# Tuning a minibinder against a phosphoribulokinase/uridine kinase domain

The target is a phosphoribulokinase/uridine kinase domain-containing protein from an Anaerolineales bacterium.

Target sequence: MKKHLFIGIGGGTGSGKSTIAAEVVRRLEASCRVHLIHQDQFFKPVDQLPTFYSDYHQAPRPDFNRPDSFRVEAMVAHCTAVFGYDVAILEGILALYYPALRQLMDIKCYIDTPLEEMLIRRTERNLARGYGGPFAEIAHYNLECVTPQHQRYNLPTRRFANFIISNGLHEEGEREEAVGRLCGMIMRKIGD

Starting binder, the first baseline: DGFSFTEDELEELAQELLPVAKSGTDAEFETAAAEAFRRRAPEQFSEENGRDLAPLIYARINYG

In silico complex, binder last:
Amino acid sequence: MKKHLFIGIGGGTGSGKSTIAAEVVRRLEASCRVHLIHQDQFFKPVDQLPTFYSDYHQAPRPDFNRPDSFRVEAMVAHCTAVFGYDVAILEGILALYYPALRQLMDIKCYIDTPLEEMLIRRTERNLARGYGGPFAEIAHYNLECVTPQHQRYNLPTRRFANFIISNGLHEEGEREEAVGRLCGMIMRKIGD
Amino acid sequence: DGFSFTEDELEELAQELLPVAKSGTDAEFETAAAEAFRRRAPEQFSEENGRDLAPLIYARINYG
């Protein structure tokens, strides 16, 4: 029996990947059965997460931004076992990192947003929502963890993408066109 | 073995759990997360899913 079309959507925290994934689902759901998987549900329990040393806290702190922050075998098993859908989408900061997941993917998408803009967006969002503590804590986490781990583990995965969506400031037109092209590609591949 | 929440539902869970994430123990947070899960989506609830929700919400609250 034909398996579903499987799509990976990578990008940095604050890149807009979750919003874009939700928009893709919204556009497709009238035409086919779509399943959205959030990679974040596969984080290890807090006491099993890797740590980084925070100079700001003078203590080790949990690191949510590494390949070993996730329950990789459980994540791969979940994605492999998906059935009953025409399309499955995995979105996450390291969606494109693992060879075992990439081997499942028919389309590998990366949300390309400049690092500075991602950090501003995540900071504004966190302050508005009360996440991450006061500005100083958010800013130091950006410097000590988000930035180095993004550069080390996330950004290099852009090279695996066969579809890029630009989502920087002043790129709304490019984003809308690219989302439309992605949805069109998905619909054509389902038809095959 | 899994669960599905929309982005709006995850945000509502995060806002509900925010006070216990800031002032409670990890165990209190895990308990509160499971209780919120059971109340909001009883049809998806299991002991394992309740435990798996906690790290998802914790990450959203503490690290974005």
């Amino acid at each position: 029996m034909k398996k579903h079309l499987f799509i990976g959507i990578g990008g940095g925290t604050g890149s807009g990947k979750s919003t874009i994934a939700a928009e893709v689902v919204r556009r497709l759901e009238a035409s086919c059965r779509v399943h959205l998987i959030h990679q974040d549900q596969f984080f290890k329990p807090v006491d099993q997460l890797p740590t980084f040393y925070s100079d700001y806290h003078q203590a080790p702190r949990p690191d949510f931004n590494r390949p070993d922050s996730f329950r990789v075998e459980a994540m791969v098993a979940h994605c492999t076992a998906v059935f009953g859908y025409d399309v499955a989408i995995l979105e996450g900061i390291l969606a494109l990192y693992y060879p075992a997941l990439r081997q499942l993917m028919d389309i590998k998408c990366y949300i390309d947003t400049p690092l500075e803009e991602m950090l501003i967006r995540r900071t504004e969002r966190n302050l508005a929502r009360g996440y991450g503590g006061p500005f100083a804590e958010i800013a130091h986490y950006n410097l000590e963890c988000v930035t180095p781990q993004h550069q080390r583990y996330n950004l290099p995965t852009r090279r695996f993408a066969n579809f890029i969506i630009s989502n920087g400031l002043h790129e709304e037109g490019e984003r809308e066109e690219a989302v439309g092209r992605l949805c069109g590609m998905i619909m054509r591949k389902i038809g095959d | 073995d899994g669960f599905s929440f929309t982005e709006d539902e995850l945000e509502e869970l995060a806002q509900e759990l925010l006070p216990v994430a800031k002032s409670g123990t990890d165990a209190e947070f895990e308990t509160a997360a499971a209780e919120a899960f059971r109340r909001r989506a009883p049809e998806q609830f299991s002991e394992e899913n309740g435990r798996d929700l906690a790290p998802l919400i914790y990450a959203r609250i503490n690290y974005g």

All structures and binding effects here are computed, not measured.

## 1. p.Asp26Glu and p.Pro55Arg

The binder's Asp26, in helix 2, grazes target Val46, and its Pro55, in helix 3, grazes target Phe43. Are these swaps predicted to be enhancing, neutral or detrimental?

Strongly enhancing, and this design becomes the baseline. Arg55 lies against target Pro45, despite the nearby positive charge of target Arg71, while Glu26 makes no lasting contact. Arginine's long side chain may supply extra packing, though neither swap is isolated here.

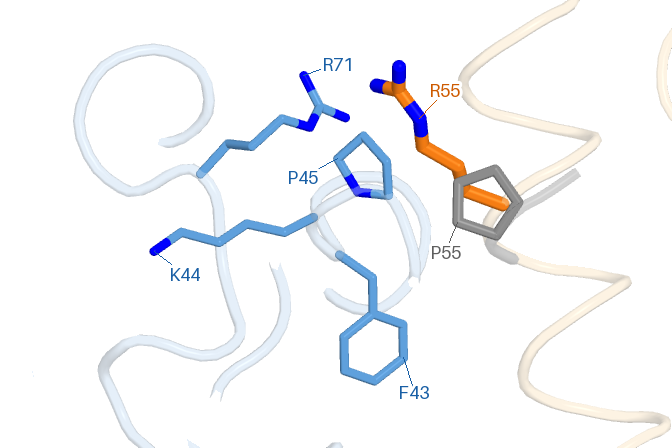
The p.Pro55Arg swap near target Phe43, Lys44, Pro45 and Arg71, with the old side chain gray, the new one orange and target residues blue. Only one of the repeated predictions is pictured each time, with dashes for its possible hydrogen bonds; the text goes by what most predictions agree on, which may be fewer bonds.

## 2. p.Ile61Arg

The binder's Ile61, in helix 3, rests on target Tyr131 and shares a backbone hydrogen bond with target Gly132. Would discarding this swap mean missing a better predicted binder?

No, predicted binding falls steeply, and the baseline stays. The variant cannot be placed reliably on the target. A flexible, charged arginine probably suits this aromatic neighbor less well than a compact hydrophobic side chain.

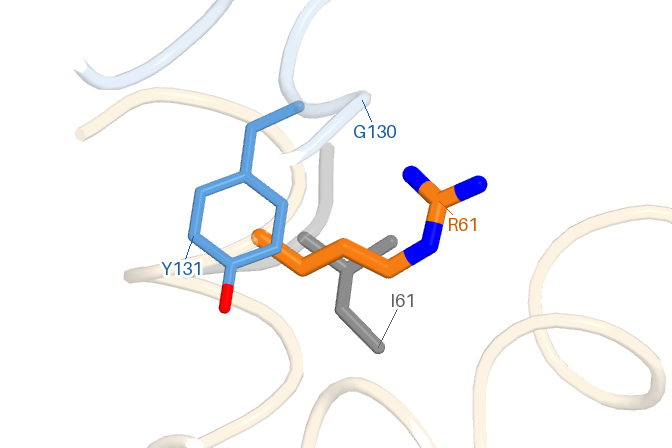
The p.Ile61Arg swap beside target Gly130 and Tyr131.

## 3. p.Phe3Thr and p.Glu7Leu

Phe3, in the binder's opening loop, leans on target Gln41. Glu7, in helix 1, skims target Ser18, Ala22 and His38. Does this pair strengthen or weaken the modelled complex?

It weakens it, so neither swap is kept. Leu7 settles against Ser18 and Ala22, but Thr3 only brushes target His35. Losing the ring on Gln41 may cost more than the leucine adds.

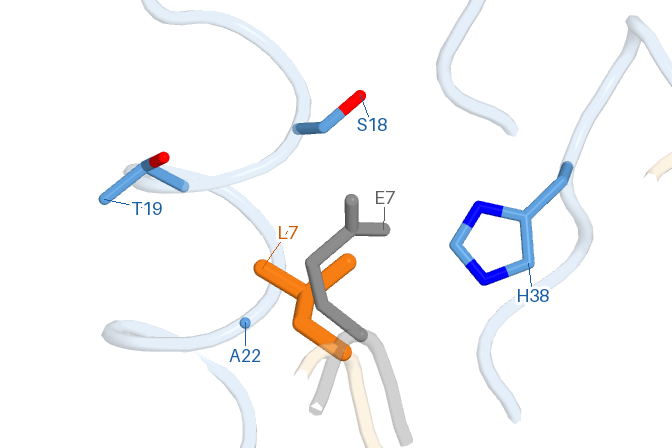
The p.Glu7Leu swap with target Ser18, Thr19, Ala22 and His38.

## 4. p.Arg55His

The binder's Arg55 lies against target Pro45, near Arg71. What is the net effect of histidine here on predicted binding?

A net loss, and Arg55 stays. His55 still meets Pro45, but binder Leu56 and Ala59 lose touch with target His38 and Phe43, respectively. The shorter side chain may seat helix 3 less well.

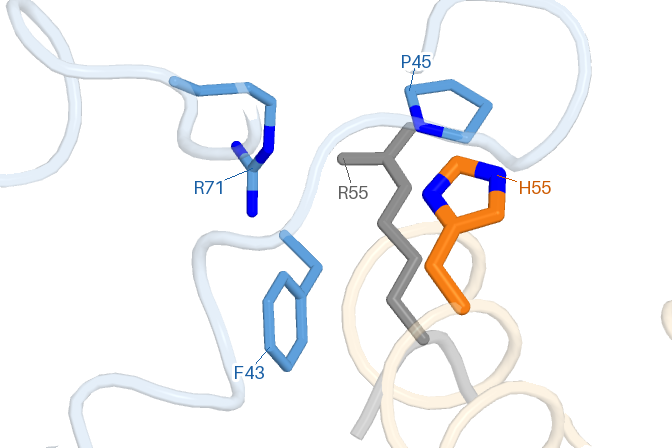
The p.Arg55His swap with target Phe43, Pro45 and Arg71.

## 5. p.Glu7Ile and p.Asp52Glu

The binder's Glu7 skims target Ser18, Ala22 and His38, while Asp52, in helix 3, forms a salt bridge with target Arg71. Is the predicted effect enhancing, neutral or detrimental?

Detrimental, and the baseline holds. Ile7 contacts His38, which binder Leu56 loses. Glu52 trades the salt bridge for a hydrogen bond to target Gln41. The longer acid may align poorly with Arg71, but either swap could be responsible.

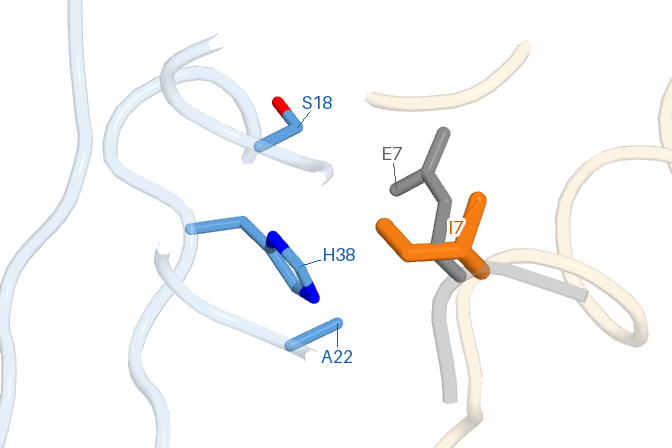
The p.Glu7Ile swap with target Ser18, Ala22 and His38.

## 6. p.Arg55Glu

The binder's Arg55 touches target Pro45 and shares a positive charge with nearby target Arg71. Would passing over glutamate here mean missing a better predicted binder?

No, predicted binding drops sharply, and arginine remains. Glu55 keeps the Pro45 contact but forms no salt bridge with Arg71, and binder Phe3 leaves target Gln41. Simple charge pairing does not explain this; arginine's reach may matter more.

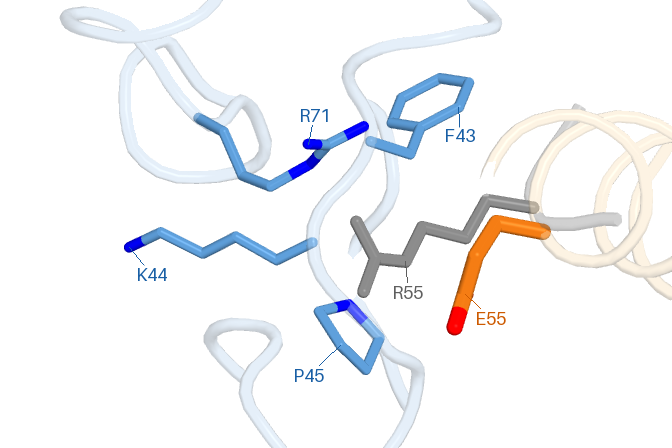
The p.Arg55Glu swap with target Phe43, Lys44, Pro45 and Arg71.

## 7. p.Gln15Val

The binder's Gln15, in helix 1, hydrogen-bonds to target Tyr131 and the backbone of target Arg129. Does valine strengthen or weaken the modelled complex?

It weakens it, so Gln15 stays. Val15 makes no persistent contact. Its short, nonpolar side chain cannot form either bond, which likely accounts for the loss.

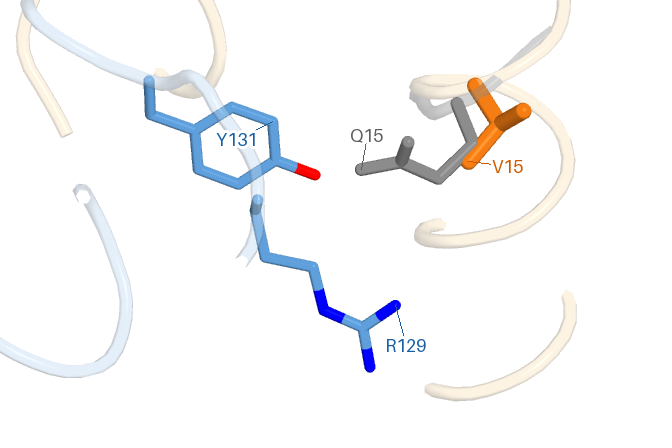
The p.Gln15Val swap beside target Arg129 and Tyr131.

## 8. p.Asp1Leu, p.Phe5Asp, p.Gln15Phe and p.Arg55Asp

In the binder's opening loop, Asp1 grazes target His35 and His78, and Phe5 grazes His38. Binder Gln15 bonds to target Arg129 and Tyr131, and Arg55 meets Pro45. What is the net effect on predicted binding?

A large loss, and none is kept. No dependable bound arrangement emerges. The blame cannot be divided, although removing Gln15 and placing an acid at 55 both echo earlier losses.

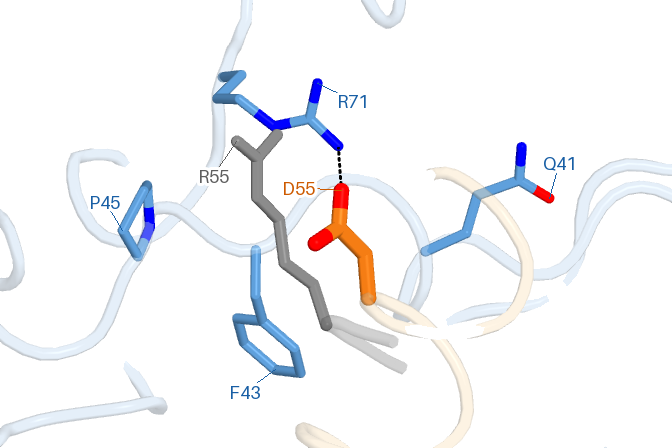
The p.Arg55Asp swap with target Gln41, Phe43, Pro45 and Arg71.

## 9. p.Phe5Leu

The binder's Phe5 has only slight contact with target His38. Is leucine predicted to be enhancing, neutral or detrimental?

About neutral, and the baseline is unchanged. Leu5 hydrogen-bonds to His38 through its own backbone. The side chain seems peripheral, so either hydrophobic residue may serve.

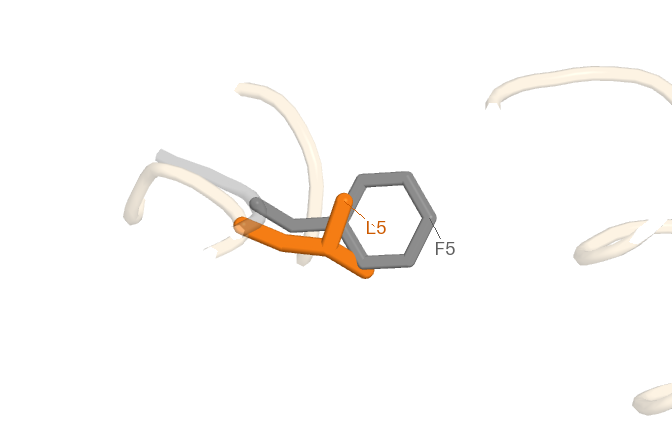
The p.Phe5Leu swap, with no target residue near enough to draw.

## 10. p.Glu11Lys and p.Leu18Ala

In the binder's helix 1, Glu11 lies against target Arg129 and Tyr131, forming a salt bridge with the first and a hydrogen bond with the second. Binder Leu18 also touches Tyr131. Would dropping this pair mean missing a better predicted binder?

No, predicted binding is far poorer, and both are dropped. The binder's placement becomes uncertain. Lysine would repel Arg129 and alanine would cover less of Tyr131, so both plausibly contribute.

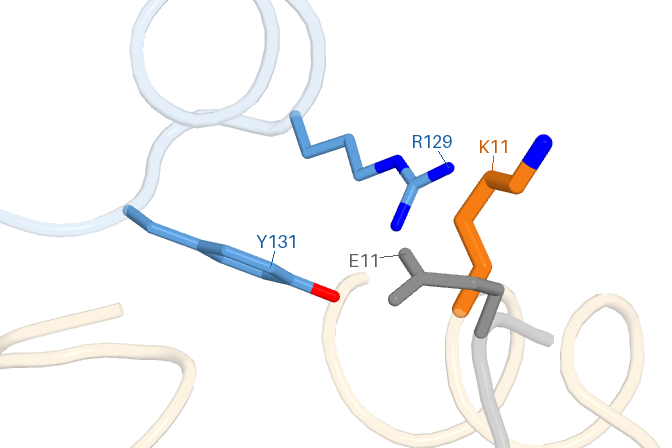
The p.Glu11Lys swap beside target Arg129 and Tyr131.

## 11. p.Leu56Ala

The binder's Leu56, in helix 3, nestles against target His38, Asp40 and Gln41. Does alanine strengthen or weaken the modelled complex?

It weakens it, and Leu56 stays. Ala56 reaches only Asp40. Leucine's bulk apparently fills this spot, and hydrogen bonds gained elsewhere do not compensate.

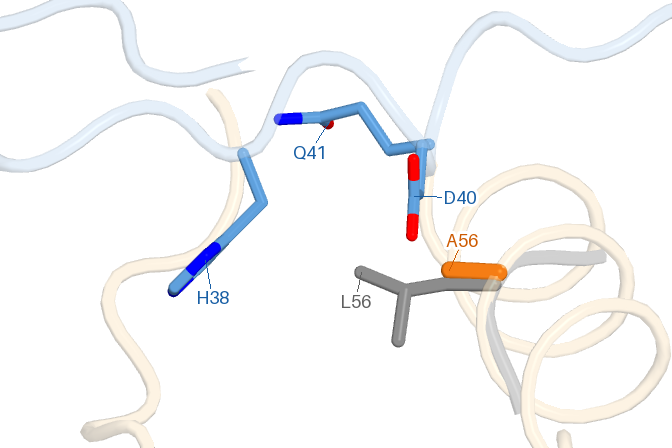
The p.Leu56Ala swap with target His38, Asp40 and Gln41.

## 12. p.Thr6Ser

The binder's Thr6, just before helix 1, has no regular contact with the target. What is serine's net effect on predicted binding?

A net gain, making this the baseline. Ser6 also stays clear of the target, while binder Glu26 gains a hydrogen bond to the backbone of target Val46. Local contacts do not explain the gain, which may come from a shift in how the binder sits.

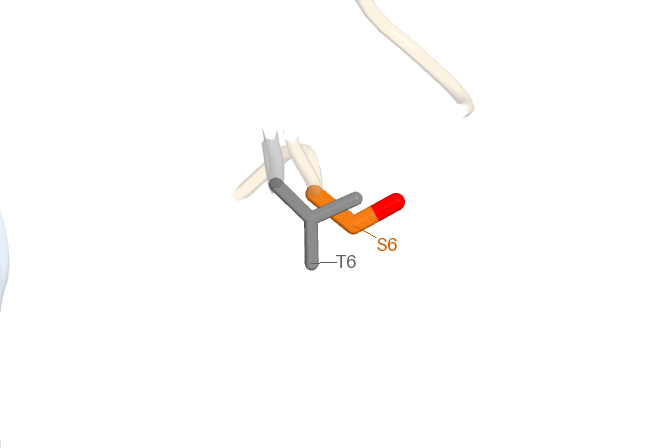
The p.Thr6Ser swap, with no target residue near enough to draw.

## 13. p.Gly2Tyr and p.Leu13Phe

Gly2, in the binder's opening loop, grazes target His78, while Leu13, in helix 1, makes no stable target contact. Is this pair predicted to be enhancing, neutral or detrimental?

Detrimental, so the baseline stands. Phe13 stays off the target. Tyr2 wedges among target His35, Ile37, Gln41, Phe42 and His78, hydrogen-bonding to Gln41 and the backbones of Leu36 and His38. However, binder Glu26 loses target Val46 and Leu56 loses His38. Either swap may disturb the wider fit.

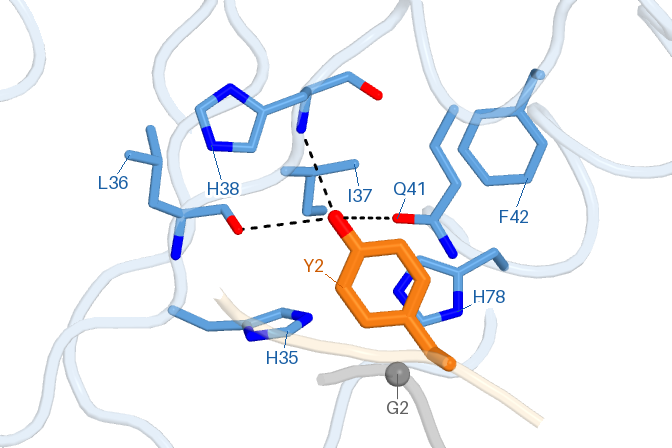
The p.Gly2Tyr swap among target His35, Leu36, Ile37, His38, Gln41, Phe42 and His78.

## 14. p.Asp1His, p.Glu11Pro, p.Ala14Arg and p.Ile61Val

The binder's Asp1 grazes target His78, and Glu11 bonds to target Arg129 and Tyr131. Binder Ala14, in helix 1, and Ile61 both rest on Tyr131. Would skipping these swaps mean missing a better predicted binder?

No, predicted binding declines severely, and the baseline stays. No trustworthy complex results. Proline removes the salt bridge and may distort helix 1, while arginine could crowd Tyr131, but no single cause is isolated.

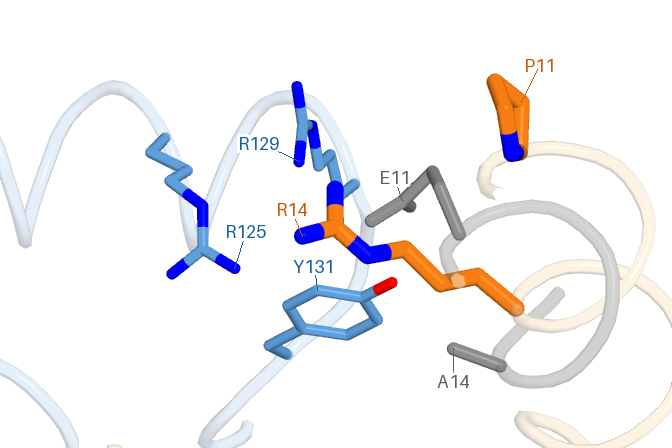
The p.Glu11Pro and p.Ala14Arg swaps, laid onto the earlier design's pose, with target Arg125, Arg129 and Tyr131.

## 15. p.Asp1Arg, p.Gly2Tyr, p.Phe45Trp and p.Asn62Phe

The binder's Asp1 and Gly2 graze target His78. Its Phe45, in a loop, has no lasting target contact, and Asn62, in helix 3, brushes target Gly132. Do these swaps strengthen or weaken the modelled complex?

They strengthen it, and all four enter the baseline. Tyr2 now lies against target His35, His78, Val82 and Tyr85 and hydrogen-bonds to the backbone of Ala81. Arg1 and Trp45 make no consistent contact, and Phe62 only brushes Gly132. Binder Tyr63 adds contacts with target Arg122 and Asn126. Tyr2 may help in this placement, but it also appears in the weaker design 13, so the credit belongs to the set.

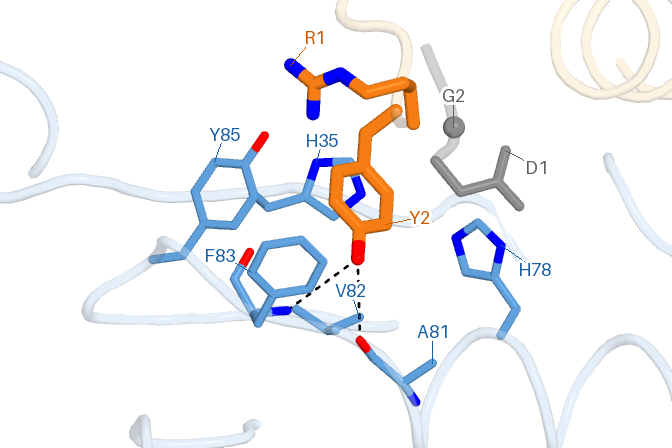
The p.Gly2Tyr and p.Asp1Arg swaps with target His35, His78, Ala81, Val82, Phe83 and Tyr85.

## 16. p.Tyr2Leu, p.Glu11Ile, p.Lys22Arg and p.Arg60His

The binder's Tyr2 spans target His35, His78, Ala81, Val82 and Tyr85, and Glu11 bonds to target Arg129 and Tyr131. Binder Lys22, in helix 1, hydrogen-bonds to target Gly130's backbone, while Arg60, in helix 3, touches Tyr131 near Arg129. What is the net effect on predicted binding?

A large loss, so none is kept. Leu2 retains only the two histidines, and Ile11 touches Arg129 without a salt bridge. Arg22 and His60 preserve the Gly130 and Tyr131 contacts, but binder Gln15 and Leu18 lose Tyr131. A looser hold on Arg129 and Tyr131 probably contributes.

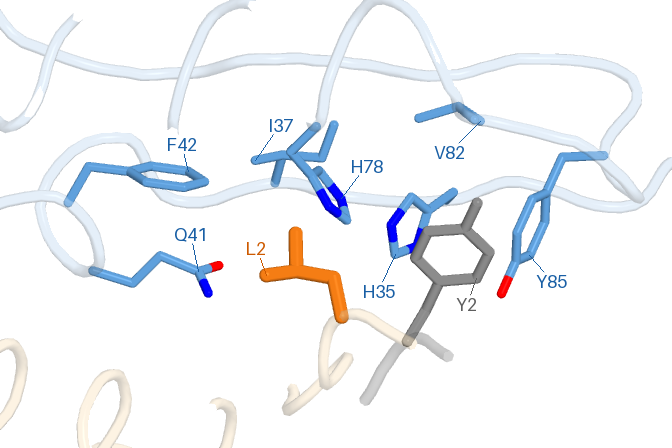
The p.Tyr2Leu swap with target His35, Ile37, Gln41, Phe42, His78, Val82 and Tyr85.

## What the predictions favor

Design 15 is the best overall, with a confidently modelled interface and far better predicted binding than the start. It carries p.Asp1Arg, p.Gly2Tyr, p.Thr6Ser, p.Asp26Glu, p.Phe45Trp, p.Pro55Arg and p.Asn62Phe.

Final binder: RYFSFSEDELEELAQELLPVAKSGTEAEFETAAAEAFRRRAPEQWSEENGRDLARLIYARIFYG

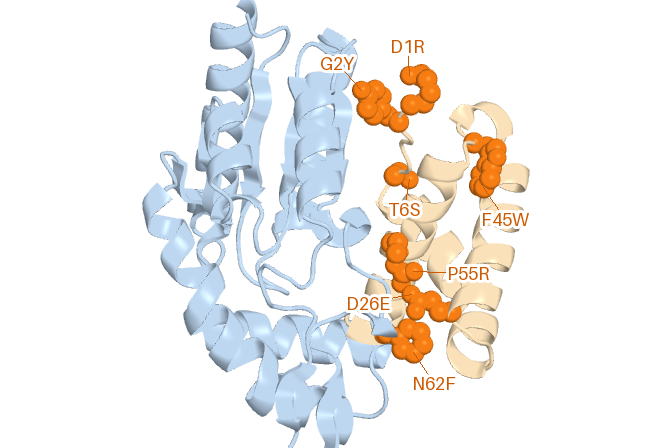
The whole final complex, with the target pale blue, the binder pale orange and side chains that differ from the start as orange spheres.

The predictions favor a close grip on the target's loop from Arg129 to Gly132. The binder supplies an acid at 11, a hydrogen-bonding glutamine at 15, and nonpolar Ala14, Leu18 and Ile61 around target Tyr131. Single swaps support Gln15 and Ile61, while evidence for the others comes from combinations.

Along the target's stretch from His38 to Val46, the predictions favor a bulky leucine at binder position 56 and a long arginine at 55. Binder Phe3 on target Gln41 and Asp52 paired with target Arg71 also appear useful. At the edges, binder Tyr2 covers a partly aromatic patch, and Tyr63, never varied, meets target Phe64, Asn65, Arg122 and Tyr141. Serine is favored over threonine at binder position 6, despite making no steady contact.

The predictions argue against losing the acid at 11, or placing valine at 15, histidine or an acid at 55, alanine at 56, or arginine at 61. Extra contacts at one residue are no sure gain when the rest of the interface loosens.